# Side-chain changes in a minibinder against cytochrome c

The target was cytochrome c from Campylobacterales.

Target sequence: MKNIFKRLLITLFAVGSFSLLSASEMYIFQTANVKIDNNKAKLYIGTPVKVLKDVDDKNSLVEFSGMVFGNKLYINKDKSLLLASVEKSTFGKDGETKKVQAIIEKGYLASNPLEIWEEHEEFFYENCTQCHAAHAPTEHSMLEWDAILQTMNGFAQLDEEEAAYLARFVKATSNNGFYPKTKK

Starting binder sequence: SFEPARRIVRELREIAKNTPELQFKLRTLQKRVDRAEAAGDSPDEVLAAAQRLERVIRAMGLDQ

All structures and binding effects described here were computed, and would need to be confirmed by experiment.

## 1. Lys31 to Ile, Arg32 to Trp and Leu53 to Ala

On binder helix 2, Lys31 grazed target Glu126, and Arg32 formed salt bridges with target Glu118 and Glu122. On helix 3, Leu53 lay against target Phe29. Compared with the parent, here the starting design, these changes were predicted to reduce affinity greatly. No reliable complex emerged, possibly because hydrophobic side chains had replaced positive charges facing an acidic surface.

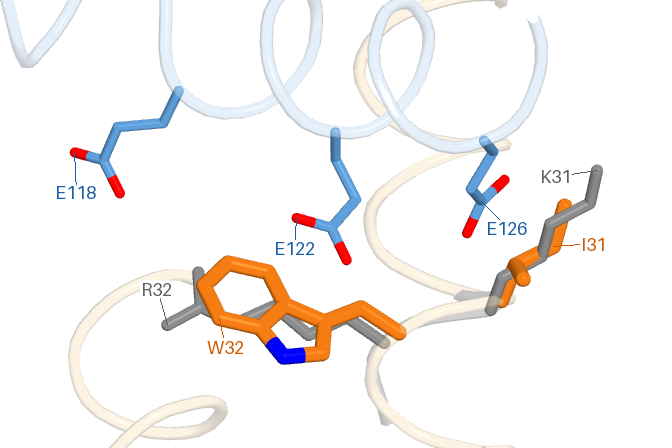
Arg32 to Trp and Lys31 to Ile near target Glu118, Glu122 and Glu126, with old side chains gray, new ones orange and target residues blue. In every panel, a dashed line is a polar contact in that particular model; the discussion ignores those that don't recur across predictions.

## 2. Lys25 to Tyr and Met60 to Ser

Lys25, on binder helix 2, paired with target Glu119, touched His120 and hydrogen-bonded to the Ile116 backbone. Met60, on helix 3, contacted target Phe29, Gln30 and Tyr108. Set against the parent, the candidate showed far inferior computed binding. It could not be placed with confidence; crowding by tyrosine or the loss of methionine's nonpolar surface may have contributed.

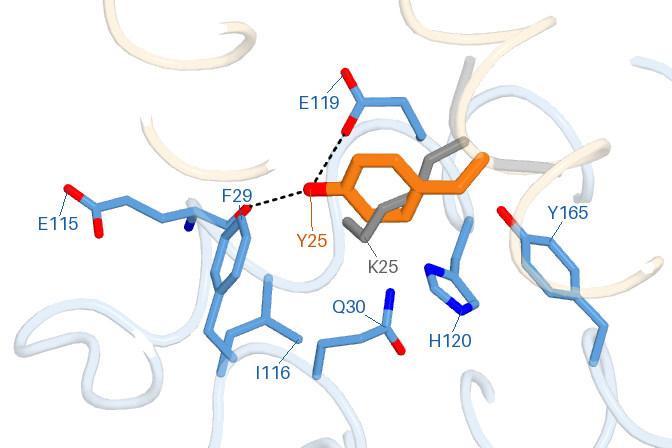
Lys25 to Tyr near target Ile116, Glu119 and His120.

## 3. Lys25 to Thr and Leu53 to Gln

Binder Lys25 reached target Ile116, Glu119 and His120, while Leu53 met target Phe29. With threonine and glutamine, the binder appeared to bind more tightly in the model, and this candidate became the parent.

Thr25 packed against target Glu119 and hydrogen-bonded to Tyr165, while Gln53 kept the contact with target Phe29 and hydrogen-bonded to Glu119. Binder Leu29 and Arg32 also engaged that glutamate, and Val56 reached target Tyr108, although binder Glu21 lost its hydrogen bonds to target Gln30 and Thr31. A shorter residue at position 25 may have let its neighbours gather around Glu119, but the two changes were not separated.

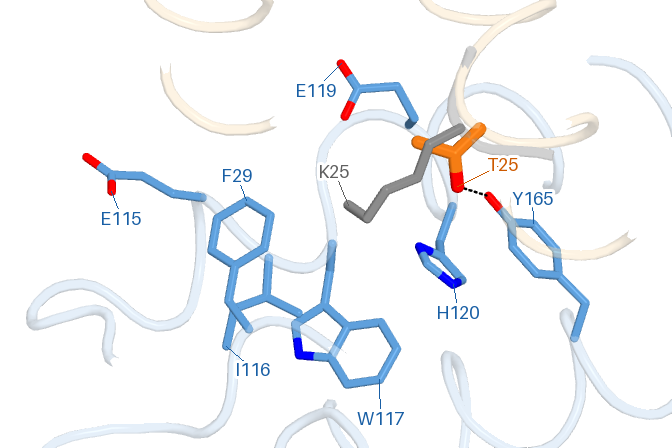
Lys25 to Thr near target Phe29, Glu119 and Tyr165.

## 4. Leu29 to Arg, Arg55 to Lys and Val56 to Ala

Binder Leu29 rested on target Glu119, Arg55 hydrogen-bonded to the backbone of target Gly107, and Val56 covered target Phe29, Gln30 and Tyr108. Next to the parent, the candidate was predicted to bind much worse. Its orientation was uncertain, though alanine was plausibly too small to cover the aromatic patch.

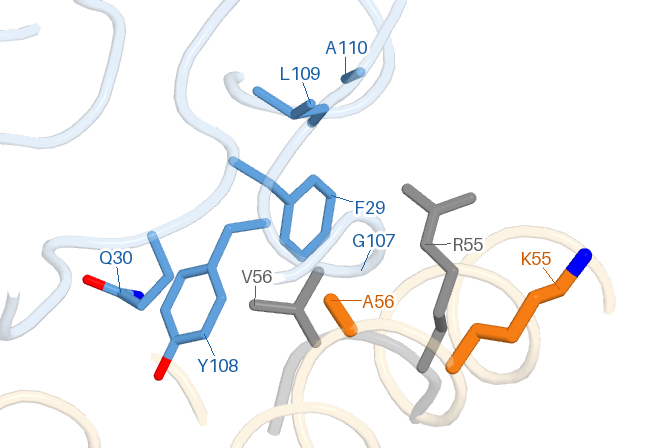
Val56 to Ala and Arg55 to Lys near target Phe29, Gln30, Gly107 and Tyr108.

## 5. Phe24 to Asn and Arg55 to Tyr

Phe24, on binder helix 2, lay against target Glu161, Glu162 and Tyr165, while Arg55 held the backbone of target Gly107. The computed verdict on this pair was strongly destabilizing for binding. No dependable structure resulted. Tyrosine may have been unable to reproduce arginine's backbone hydrogen bond, although neither change was tested alone.

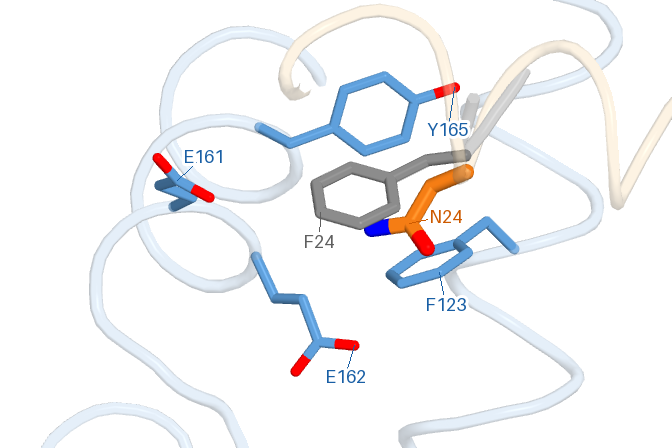
Phe24 to Asn, overlaid on the parent's pose, near target Glu161, Glu162 and Tyr165.

## 6. Arg32 to Lys and Ala49 to Tyr

Binder Arg32 bridged target Glu118 and Glu119 and leaned on Glu122, whereas Ala49, on helix 3, scarcely reached the first two. Relative to the parent, the changes were predicted to lower affinity sharply, leaving no trustworthy pose. Lysine kept the charge, so the cause may have been the loss of arginine's broad guanidinium group or the added bulk at position 49.

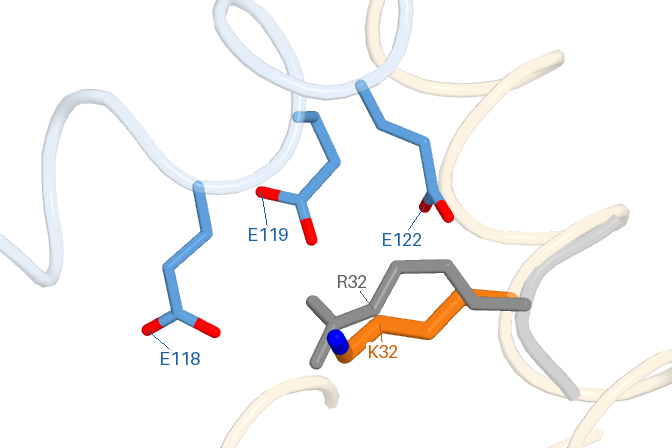
Arg32 to Lys, overlaid on the parent's pose, near target Glu118, Glu119 and Glu122.

## 7. Glu21 to Ala, Lys31 to Gln and Arg32 to Ala

Binder Glu21 only brushed target Tyr165, but Lys31 paired with target Glu126, and Arg32 with target Glu118 and Glu119. When the candidate was set against the parent, its modelled binding was far inferior. No clear arrangement was obtained, perhaps because the binder had lost positive charges that complemented the target's acidic helix.

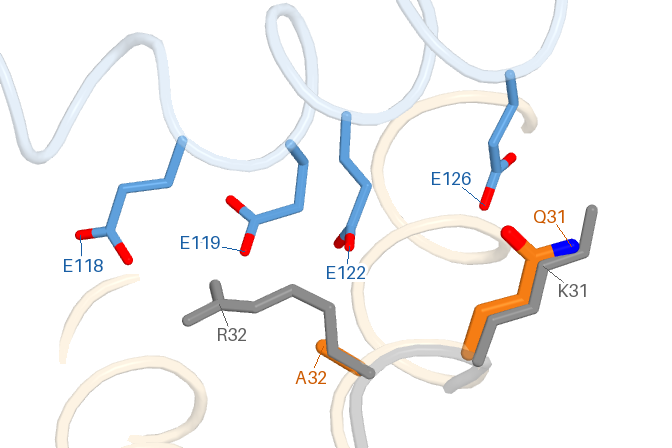
Arg32 to Ala and Lys31 to Gln, overlaid on the parent's pose, near target Glu118, Glu119, Glu122 and Glu126.

## 8. Leu29 to Val, Arg35 to Gln and Arg52 to Asn

On binder helix 2, Leu29 touched target Glu119, and Arg35 bridged target Glu122 and Glu126. On helix 3, Arg52 lay along target Phe29 and Glu115 and paired with Glu118. With these changes, the binder was expected to bind far less tightly. Its contacts could not be assigned, but shorter, neutral amides could not have preserved the arginines' salt bridges.

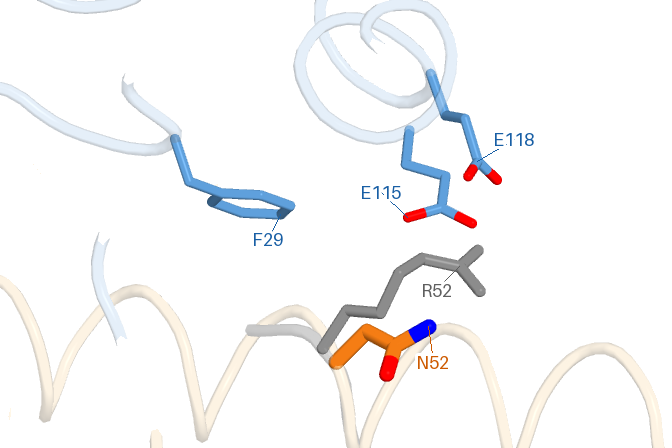
Arg52 to Asn, overlaid on the parent's pose, near target Phe29, Glu115 and Glu118.

## 9. Thr25 to Lys, Lys31 to His and Gln53 to Ala

Binder Thr25 and Gln53 hydrogen-bonded to target Tyr165 and Glu119, respectively, and Lys31 paired with target Glu126. Beside the parent, this candidate was predicted to bind worse.

Lys25 regained its salt bridge to target Glu119 but lacked the bond to Tyr165. His31 hardly reached target Glu126, and Ala53 made no lasting contact. Binder Arg52 and Val56 also withdrew from target Phe29 and Tyr108, respectively. The restored salt bridge apparently did not compensate for the network surrounding threonine and glutamine.

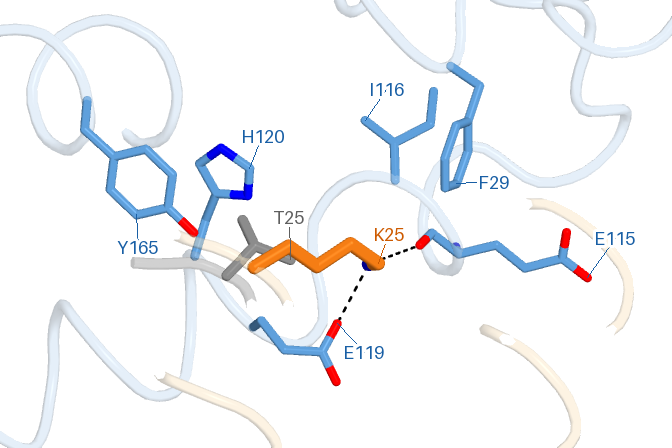
Thr25 to Lys near target Phe29, Glu115, Glu119 and Tyr165.

## 10. Leu29 to Asn and Arg35 to His

Binder Leu29 contacted target Glu119, and Arg35 paired with target Glu122 and Glu126. The calculation judged these changes highly destabilizing for binding and gave no convincing complex. Histidine, short and mostly neutral, was probably a poor partner for the glutamates, and asparagine may have weakened the packing at position 29.

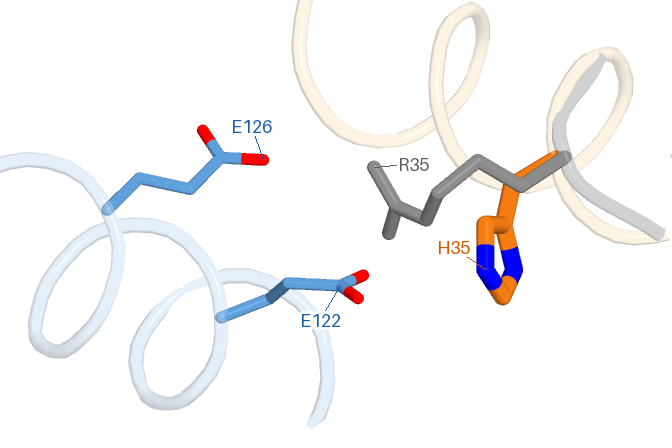
Arg35 to His, overlaid on the parent's pose, near target Glu122 and Glu126.

## 11. Lys31 to Ala and Arg32 to Lys

Binder Lys31 formed a salt bridge with target Glu126, as Arg32 did with target Glu118 and Glu119. Compared with the parent, still candidate 3, the changes were predicted to reduce affinity severely. The binding geometry was unresolved. Together with candidate 6, this suggested that charge alone was insufficient at position 32, though both candidates carried a second change.

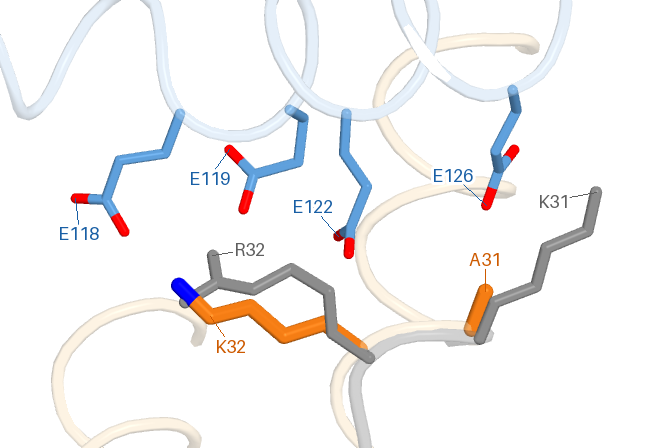
Arg32 to Lys and Lys31 to Ala, overlaid on the parent's pose, near target Glu118, Glu119, Glu122 and Glu126.

## 12. Phe24 to Asn, Thr28 to Tyr and Arg35 to Lys

Along binder helix 2, Phe24 met target Glu161, Glu162 and Tyr165, Thr28 touched target Glu119 and Glu122, and Arg35 bridged target Glu122 and Glu126. Set against the parent, the candidate had far superior computed binding, and all three changes were carried forward.

Asn24 retained only target Tyr165, whereas Tyr28 extended to target Phe123 and Glu126 and hydrogen-bonded to Asn127. Lys35 kept the salt bridge to target Glu122. Binder Arg27 gained one to target Glu162, perhaps using space vacated by phenylalanine, and Arg32 settled against target Glu118 and Glu119. No single change could be credited, but Asn24, also present in candidate 5, was evidently acceptable here.

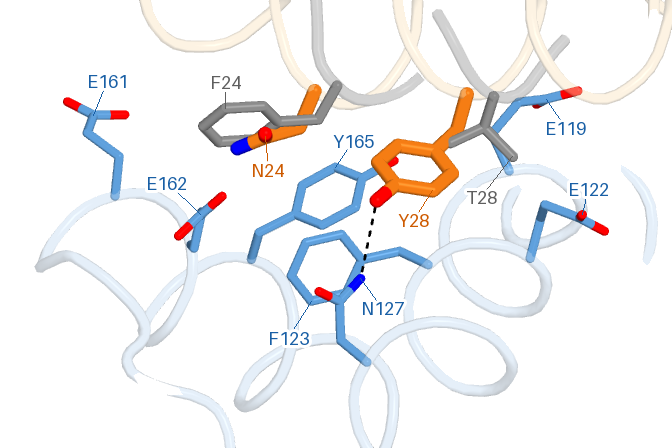
Thr28 to Tyr and Phe24 to Asn near target Phe123, Asn127, Glu162 and Tyr165.

## 13. Tyr28 to Glu and Ala59 to Lys

Binder Tyr28 lay across target Glu119, Glu122, Phe123 and Glu126, and Ala59, on helix 3, sat against target Tyr108. With glutamate and lysine, the modelled binder appeared to bind much less tightly. No credible pose remained. Repulsion between Glu28 and the target's glutamates was a likely cause, possibly compounded by crowding at position 59.

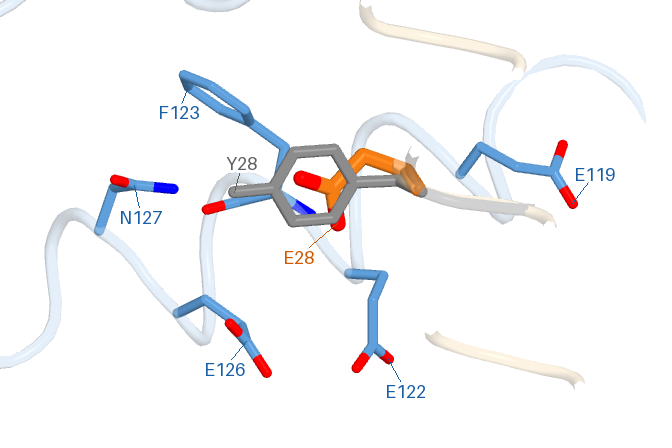
Tyr28 to Glu, overlaid on the parent's pose, near target Glu119, Glu122, Phe123 and Glu126.

## 14. Lys35 to Arg, Val56 to Arg and Met60 to Val

Binder Lys35 paired with target Glu122. Val56 and Met60 shared target Gln30 and Tyr108, with the valine also touching target Phe29. Next to the parent, the candidate was predicted to bind far worse.

Arg35 preserved the salt bridge. Arg56 stayed on target Phe29 and paired with Glu115 but left Gln30 and Tyr108, while Val60 met target Gly107 and Tyr108. Binder Tyr28, Arg32 and Arg52 each lost some packing. The new charge pair seemingly could not offset a poorer fit over the aromatic patch.

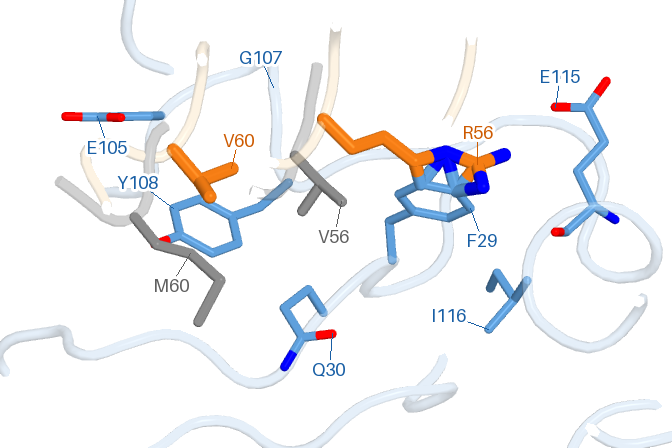
Val56 to Arg and Met60 to Val near target Phe29, Gln30, Tyr108 and Glu115.

## 15. Tyr28 to Thr and Lys31 to His

Binder Tyr28 spanned target Glu119, Glu122, Phe123 and Glu126 and hydrogen-bonded to Asn127, while Lys31 paired with target Glu126. Compared with the parent, the changes were predicted to enhance affinity, and both were kept.

Thr28 touched only target Glu119 and Glu122. His31 rested against target Glu126, which now formed a salt bridge with binder Lys35, while binder Arg27 lost its bridge to target Glu162. These contacts did not readily explain the gain, but the tyrosine was evidently dispensable.

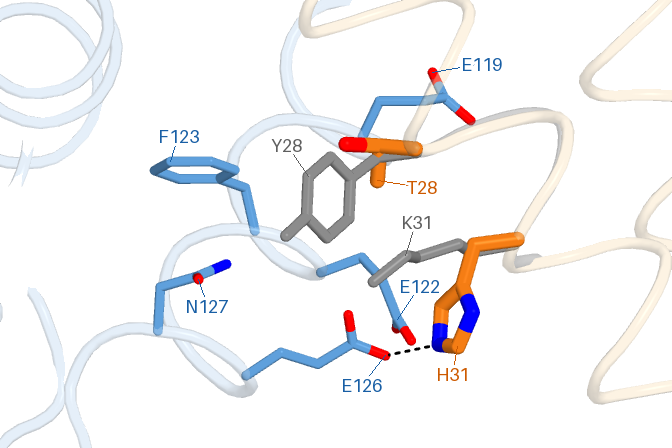
Tyr28 to Thr and Lys31 to His near target Glu119, Glu122, Phe123, Glu126 and Asn127.

## What the predictions favored

Candidate 15 ranked best overall, with far better predicted binding than the starting design, from which it differed by Asn24, Thr25, His31, Lys35 and Gln53.

Final binder sequence: SFEPARRIVRELREIAKNTPELQNTLRTLQHRVDKAEAAGDSPDEVLAAAQRQERVIRAMGLDQ

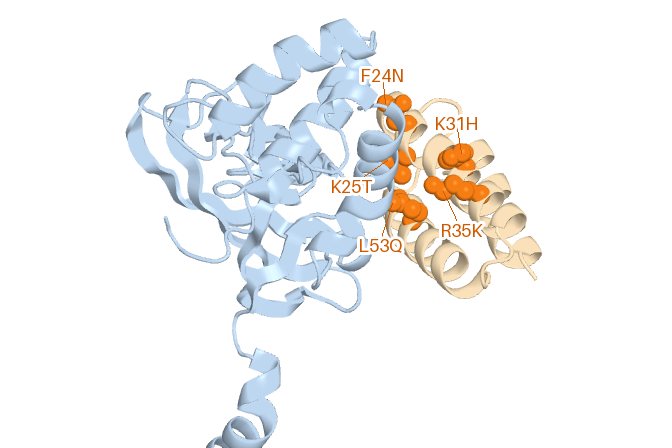
The final complex, with the target pale blue, the binder pale orange and side chains differing from the start as orange spheres.

The predictions favored positive charge along the target's Glu118, Glu119, Glu122 and Glu126, supplied by arginine at binder positions 32 and 52 and lysine or arginine at 35. They preferred neutral hydrogen-bonding residues at binder positions 25 and 53, with Leu29 packed nearby. Over target Phe29, Gln30 and Tyr108, they favored the binder's nonpolar Val56, Ala59 and Met60. Binder positions 24, 28 and 31 were more permissive, accepting phenylalanine or asparagine, threonine or tyrosine, and lysine or histidine, respectively.

The predictions argued against replacing binder Arg32, even with lysine, neutralizing positions 35 or 52, placing an acid at 28, or making positions 29, 56 and 60 smaller or polar. Because every candidate combined changes, each of these preferences remained an inference.